Tuning a nanobody against Pcc1

The target is the transcription factor Pcc1, from Brassicaceae: MAATVPAIAPSNHAWDFSCNLDVNFESEEHALIVYTALAVDKELQPDRVKRVMSVSDNKLSVHFEAIEARLLRASFSAFVDVLTLATRTIQDFGQN

The starting binder is a nanobody of 121 residues: EVQLVESGGGTVQPGGSLRLSCEVSGTDFSITFMGWDRQAPGKQRELVATILSLGGTGYADSVKGRFAISRDKDKNTVYLEMNNLKPEDTAVYYCDVNVLYLLSGDRGDSWGQGTQVTVSS

In silico complex, binder last:
């Protein structure tokens, strides 16, 4: 279940810092399980940081944008922590 | 204790290429991700490229398609191949690593002292 934000947000913020992260999994099923686990995370500061995720085939792609460089790195680092946990959980129990 | 040693910086003309390397050493930690940040004078330090121990890669949009990050897992060495360099790529480039300290369970960021990359006509 993905967390959602109310429908209207300002589009004229200066989003000067952005990056993409691509992660390949052994299967589309694994990529979708990880996507679902991460999509429940709610962005705490949506007017300063945003994150968009998608799955195509075996690949999870994530786009980060932030108004400050340090916010981008903090959001990226927090995302990787949860991603690592989700990935290890699948590997430990993936035969189910 | 995490130690990082960067190398490979220098001065090149626009359109040129450089390869940065960073060796990560020490004991009692595991690496979660490693990569490169950069900082030009008077600018914020910004992420350039990252490689995850689980196998993913990430790039700042400003360098995607021109830079490539890779890792030699046997030596804990990360490389940044920088192609089609532009004057706006001029900065001090810092190798960084995010680790889990095995005894305490704490996480930490460490970075090196930096290597200068200068792109000038």

The site combines a strand of Pcc1, running from F17 to V23, with a helical face from A69 to R88. The nanobody's CDR2 loop pairs with the strand through backbone hydrogen bonds and reaches across to the target's greasy F76, V80 and L83. Binder side chains also form salt bridges with the target's R73 and D81. Residues are numbered sequentially along each chain, without an antibody numbering scheme.

All structures and outcomes here are computed, not measured. Each trial applies its replacements to the running best and is compared with it.

Trial 1 combines F33Y in CDR1 with G58A in CDR2. The binder's F33 rests against the target's F76, S77 and V80, while G58 only grazes N20 and L21. Predicted affinity rises, and this becomes the running best. Y33 hydrogen-bonds to the target's S77, and A58 packs against L21 and F76. Elsewhere, the binder's L47 meets the target's R73, and D109 loses its salt bridge to that arginine. The added hydroxyl, the space-filling methyl or both could account for the gain.

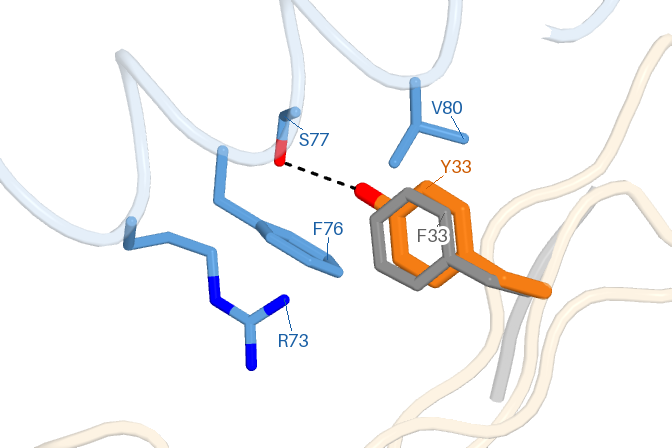
F33Y beside the target's R73, F76, S77 and V80, with the old side chain gray, the new one orange and target residues blue. Only one of the repeated predictions is pictured each time, with dashes for its possible hydrogen bonds; a bond that most other predictions lack is treated as absent in the text.

Trial 2 makes L52K and A58V in CDR2. Both old residues touch the target's L21, with L52 also meeting V80 and A58 meeting F76. Predicted affinity falls sharply, and the model cannot place the binder reliably. Lysine may bring charge into a greasy patch, or valine may crowd the space alanine fills.

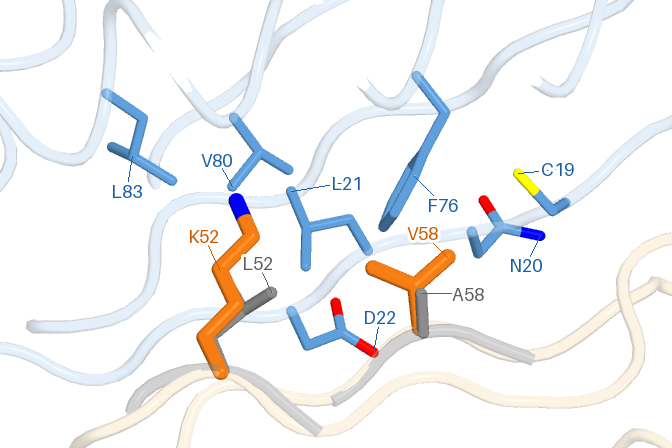
L52K and A58V laid onto the earlier pose, near the target's L21, F76 and V80.

Trial 3 pairs G56R with T57M. The binder's G56 brushes the target's D22 and V23, and T57 shares a backbone hydrogen bond with D22. The pair is expected to hurt badly, and no trustworthy pose emerges. Glycine allows backbone shapes that other residues resist, so losing it may distort the loop, though methionine could also contribute.

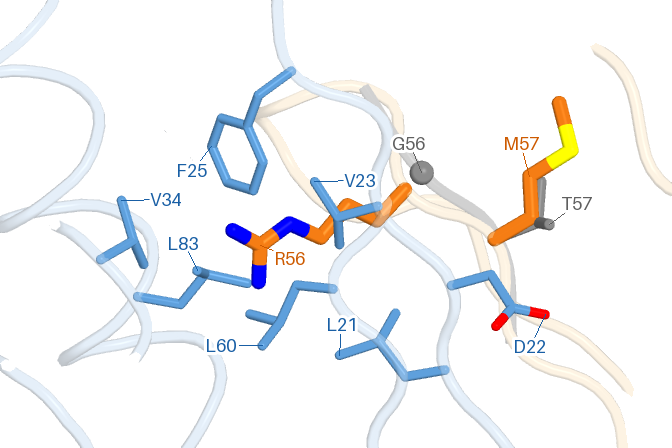
G56R and T57M laid onto the earlier pose, near the target's L21, D22 and V23.

Trial 4 brings L52R and Y59F. The leucine lies against the target's L21 and V80, and the tyrosine's backbone bonds to that of N20. Predicted affinity decreases steeply, leaving the pose uncertain. Charge in the greasy patch is again a suspect, but so is the missing tyrosine hydroxyl.

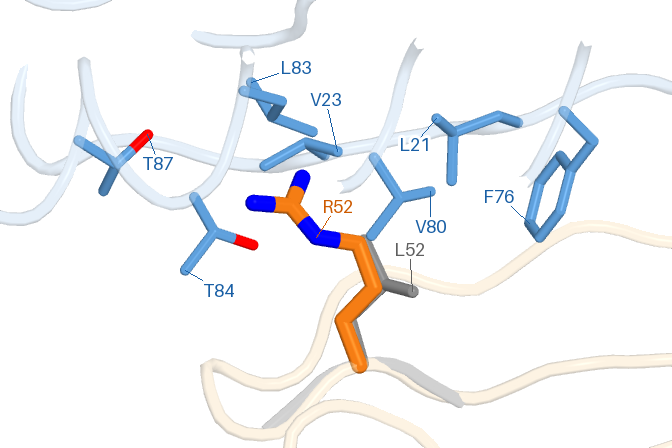
L52R laid onto the earlier pose, among the target's L21, F76, V80 and L83.

Trial 5 makes L54I in CDR2 and R107K in CDR3. The binder's L54 contacts the target's L83, T84 and T87, and R107 forms a salt bridge with D81. The pair is predicted to boost binding and becomes the running best. I54 keeps the same partners, K107 keeps the bridge and packs against D81, and the binder's S53 gains a hydrogen bond to the target's R88. Isoleucine's branching may seat the loop better, although the two replacements are not separated here.

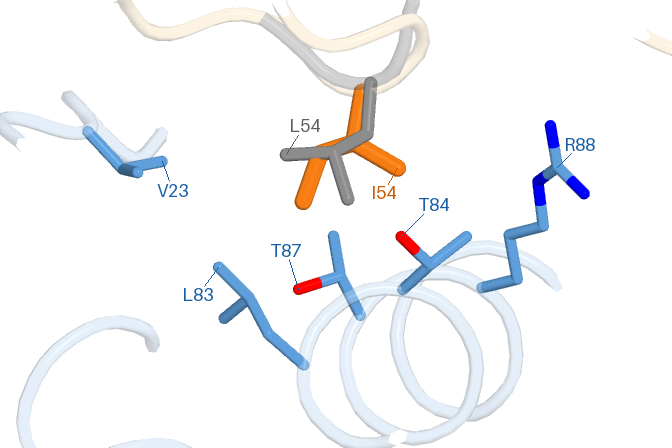
L54I against the target's L83, T84 and T87, with R88 nearby.

Trial 6 tests G56Q with Y59L, changing the glycine that skims the target's D22 and V23 and the tyrosine paired with N20. Predicted affinity falls a long way, with no dependable pose. Either replacement might unsettle the stretch of CDR2 that follows the target's strand.

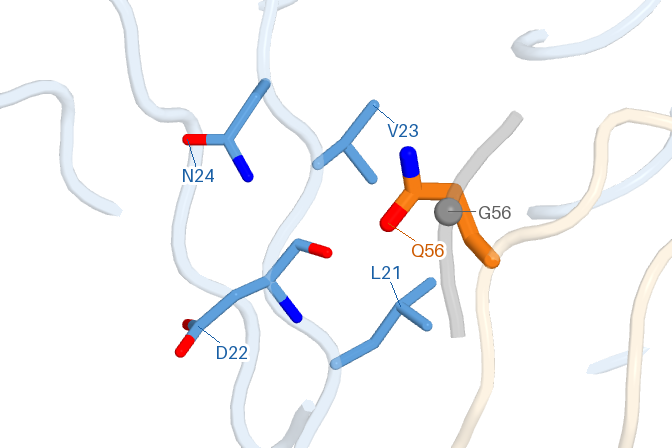
G56Q near the target's L21, D22, V23 and N24.

Trial 7 combines D28G in CDR1 with T57I. D28 has no lasting contact with Pcc1, while T57 pairs with the target's D22. Predicted affinity is about the same, so the running best stands. G28 makes no steady contact either, and I57 keeps the bond to D22, probably because that bond uses only backbone atoms. The binder's L47 picks up the target's C19, while T32 lets go of T84.

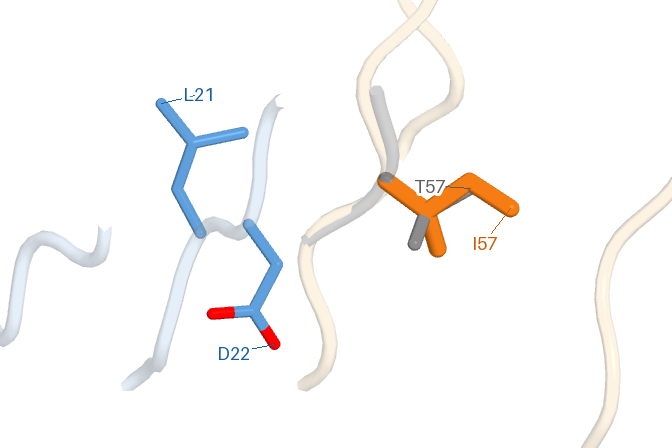
T57I beside the target's L21 and D22.

Trial 8 makes L52I and, in CDR3, N98S. The leucine touches the target's L21 and V80, and the asparagine only just reaches D81. Predicted binding hardly moves. I52 holds V80 but loses L21, and S98 has no steady partner. A greasy side chain of leucine's size seems to be enough at position 52.

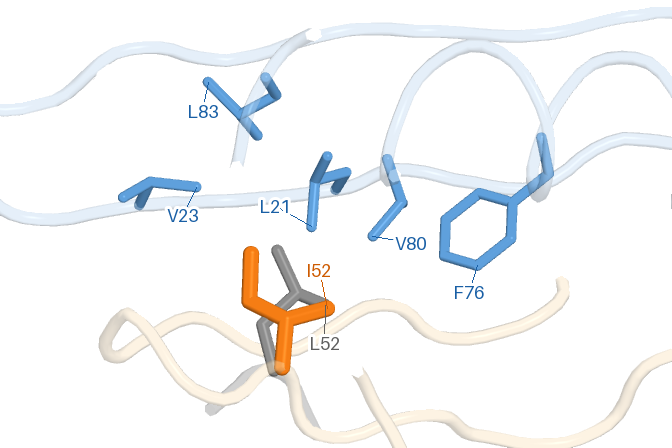
L52I among the target's L21, F76, V80 and L83.

Trial 9 joins T57I with S104T. T57 bonds to the backbone of the target's D22, and S104, in CDR3, has no regular partner. The pair is expected to make little difference. The backbone bond survives and T104 stays unengaged, which likely explains the flat result.

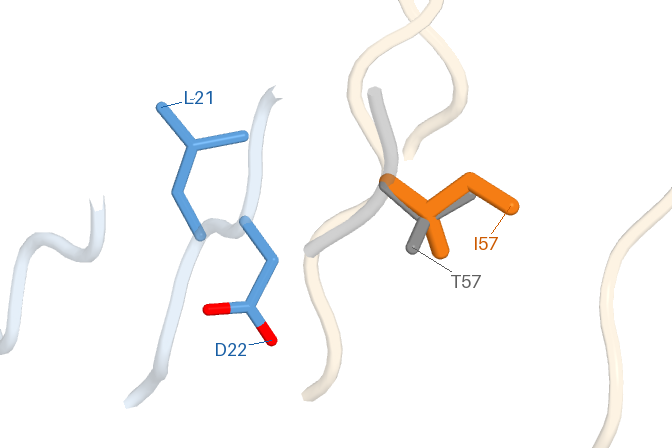
T57I next to the target's L21 and D22.

Trial 10 introduces Y33D and L52F. Y33 hydrogen-bonds to the target's S77 and covers V80, which L52 also touches along with L21. This is predicted to diminish binding greatly, and the binder's placement becomes unreliable. Aspartate swaps a ring for a charge beside a greasy surface, and phenylalanine may be too bulky; either could be responsible.

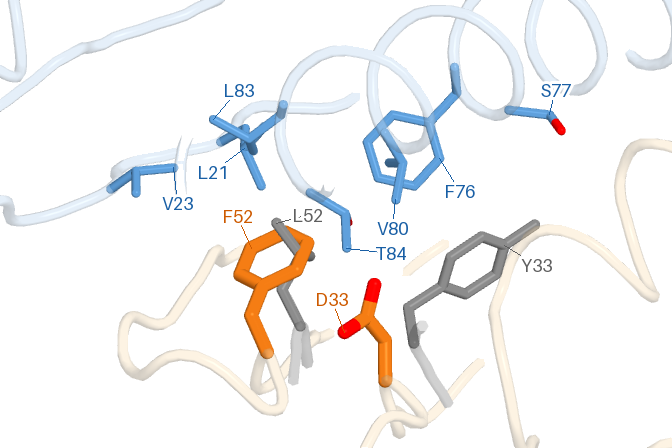
L52F and Y33D around the target's L21, F76, S77 and V80.

Trial 11 makes T57H and K107W, at the backbone bond to the target's D22 and the salt bridge to D81. Predicted affinity holds roughly level. H57 keeps its bond, while W107 gives up the bridge and lies against D81 and L85. The binder's S30 and the backbone of I31 gain hydrogen bonds to the target's R88, and N98 gains one to D81. These may offset the lost bridge, but the running best stays.

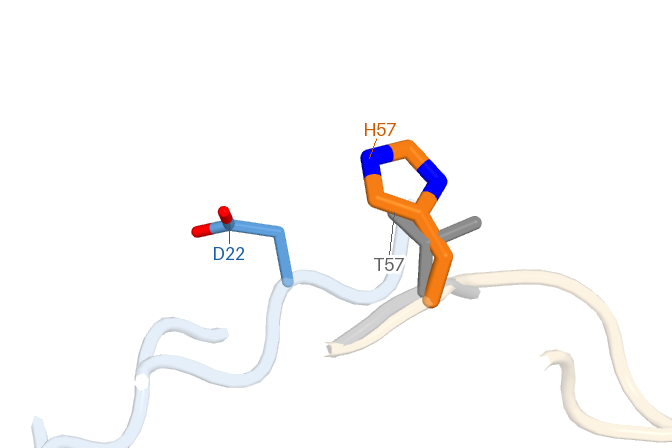
T57H beside the target's D22.

Trial 12 pairs S53F in CDR2 with D109E in CDR3. S53 hydrogen-bonds to the target's R88, and D109 now has no stable contact. Predicted affinity is essentially unchanged. Neither new residue engages Pcc1, and the binder's T32, Q44 and K107 lose contacts with the target's T84, A69 and D81 respectively. The contacts do not explain the level result, though the bond to R88 looks dispensable.

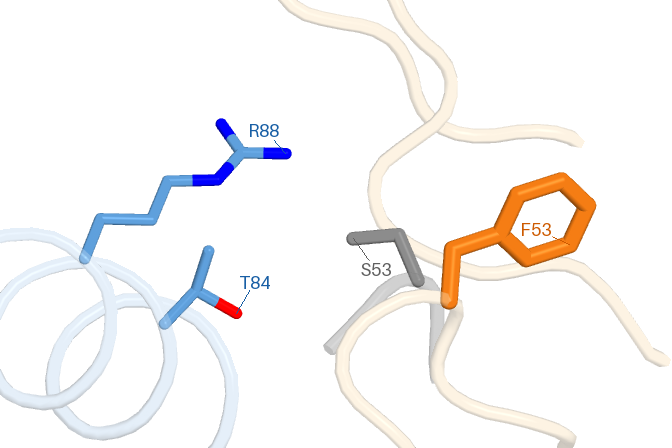
S53F near the target's T84 and R88.

Trial 13 combines S53Q and A58S, changing the serine bonded to the target's R88 and the alanine tucked against L21 and F76. Predicted affinity decreases. Q53 scarcely reaches R88, and the binder's T32 loses the target's T84. S58 keeps alanine's partners and adds a hydrogen bond to the backbone of N20. Since trial 12 tolerated losing the R88 bond, a polar hydroxyl in a greasy spot is the likelier cost, though glutamine is not ruled out.

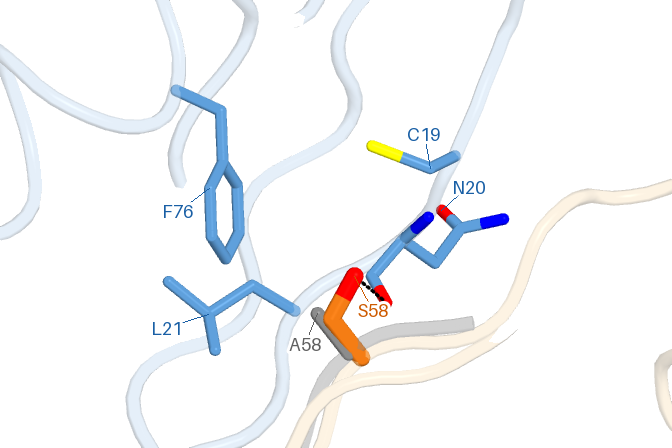
A58S beside the target's C19, N20, L21 and F76.

Trial 14 makes T57I and L103R. The threonine pairs with the target's D22, while L103, in CDR3, makes no consistent contact. There is no appreciable change in predicted binding. I57 keeps the pairing, and the binder's Q44 newly touches the target's R70. R103 finds no steady partner, which probably lets it carry a charge harmlessly.

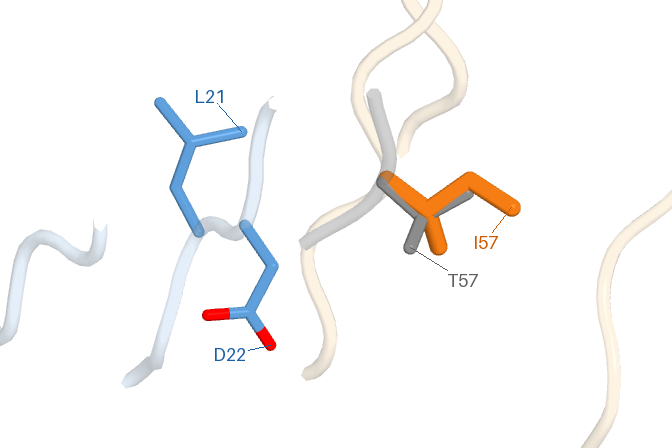
T57I alongside the target's L21 and D22.

Trial 15 applies G56S and Y59F to the glycine near the target's D22 and V23 and the tyrosine bonded to N20. These are expected to hurt severely. S56 packs against V23, F59 keeps the backbone bond, and the binder's E46 gains the target's F17, but T32 and Y33 lose their packing on T84 and V80. Even a small side chain at 56 may strain the loop, or the hydroxyl at 59 may matter in a way the contacts do not show.

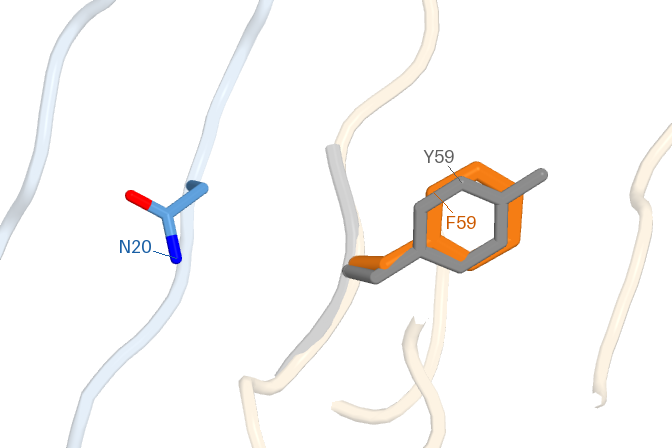
Y59F beside the target's N20.

Trial 16 makes Y33R and G56R. The tyrosine sits on the target's S77 and V80, and the glycine lightly touches D22 and V23. Predicted affinity falls heavily, and no convincing pose remains. Losing the ring, losing the glycine or adding charge could each contribute.

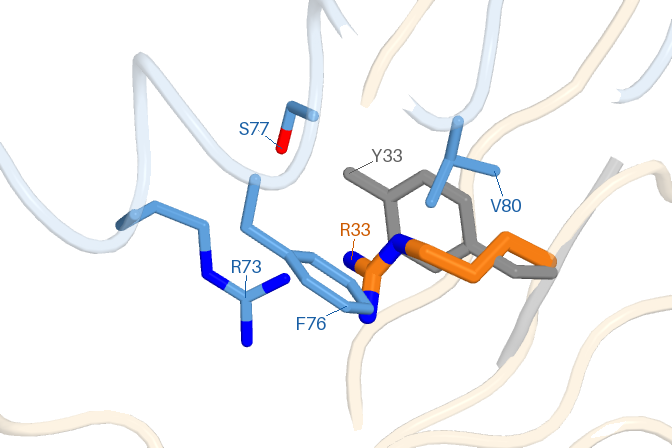
Y33R laid onto the earlier pose, near the target's R73, F76, S77 and V80.

Trial 17 pairs T57I with K107R, at the backbone bond to the target's D22 and the salt bridge to D81. Predicted affinity stays about where it was, and both interactions persist. Lysine and arginine seem interchangeable here, which indirectly points to L54I as the useful replacement in trial 5.

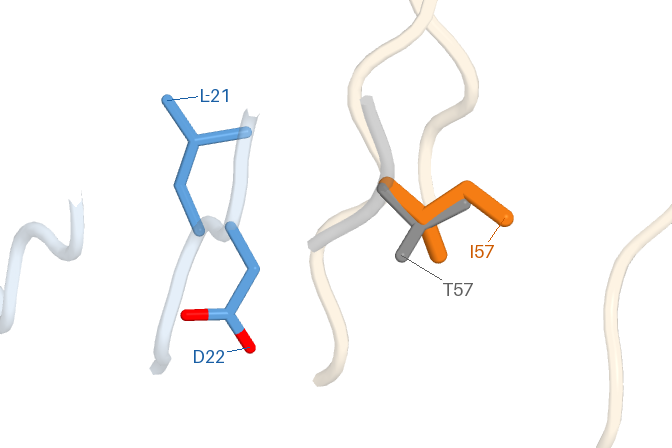
T57I with the target's L21 and D22.

The overall best is the design from trial 5, carrying F33Y, L54I, G58A and R107K. Its interface is modelled with confidence, and its predicted affinity is far above that of the start.

Its sequence is: EVQLVESGGGTVQPGGSLRLSCEVSGTDFSITYMGWDRQAPGKQRELVATILSIGGTAYADSVKGRFAISRDKDKNTVYLEMNNLKPEDTAVYYCDVNVLYLLSGDKGDSWGQGTQVTVSS

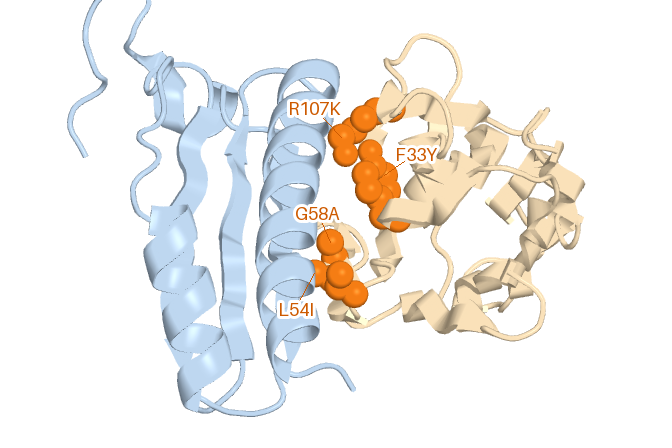
The final complex, with the target pale blue, the binder pale orange and the side chains that differ from the start as orange spheres.

Against Pcc1, the predictions favor a CDR2 that pairs backbone to backbone with the target's S18, N20 and D22, through binder positions 61, 59 and 57. Position 57 accepts threonine, isoleucine or histidine. G56 and Y59 are best kept, since every variant changing either fared much worse, always alongside another replacement.

On the greasy face, the predictions favor tyrosine at binder position 33 for the target's S77 and V80, leucine or isoleucine at 52 over V80, isoleucine at 54 against L83, T84 and T87, and alanine at 58 against L21 and F76. The binder's D37 and D96 bridge to the target's R73, though neither was varied, and position 107 can meet D81 with lysine, arginine or tryptophan. The replacements to avoid, judging from paired changes, are charge at 33 or 52, an aromatic ring at 52, and anything larger or more polar than alanine at 58.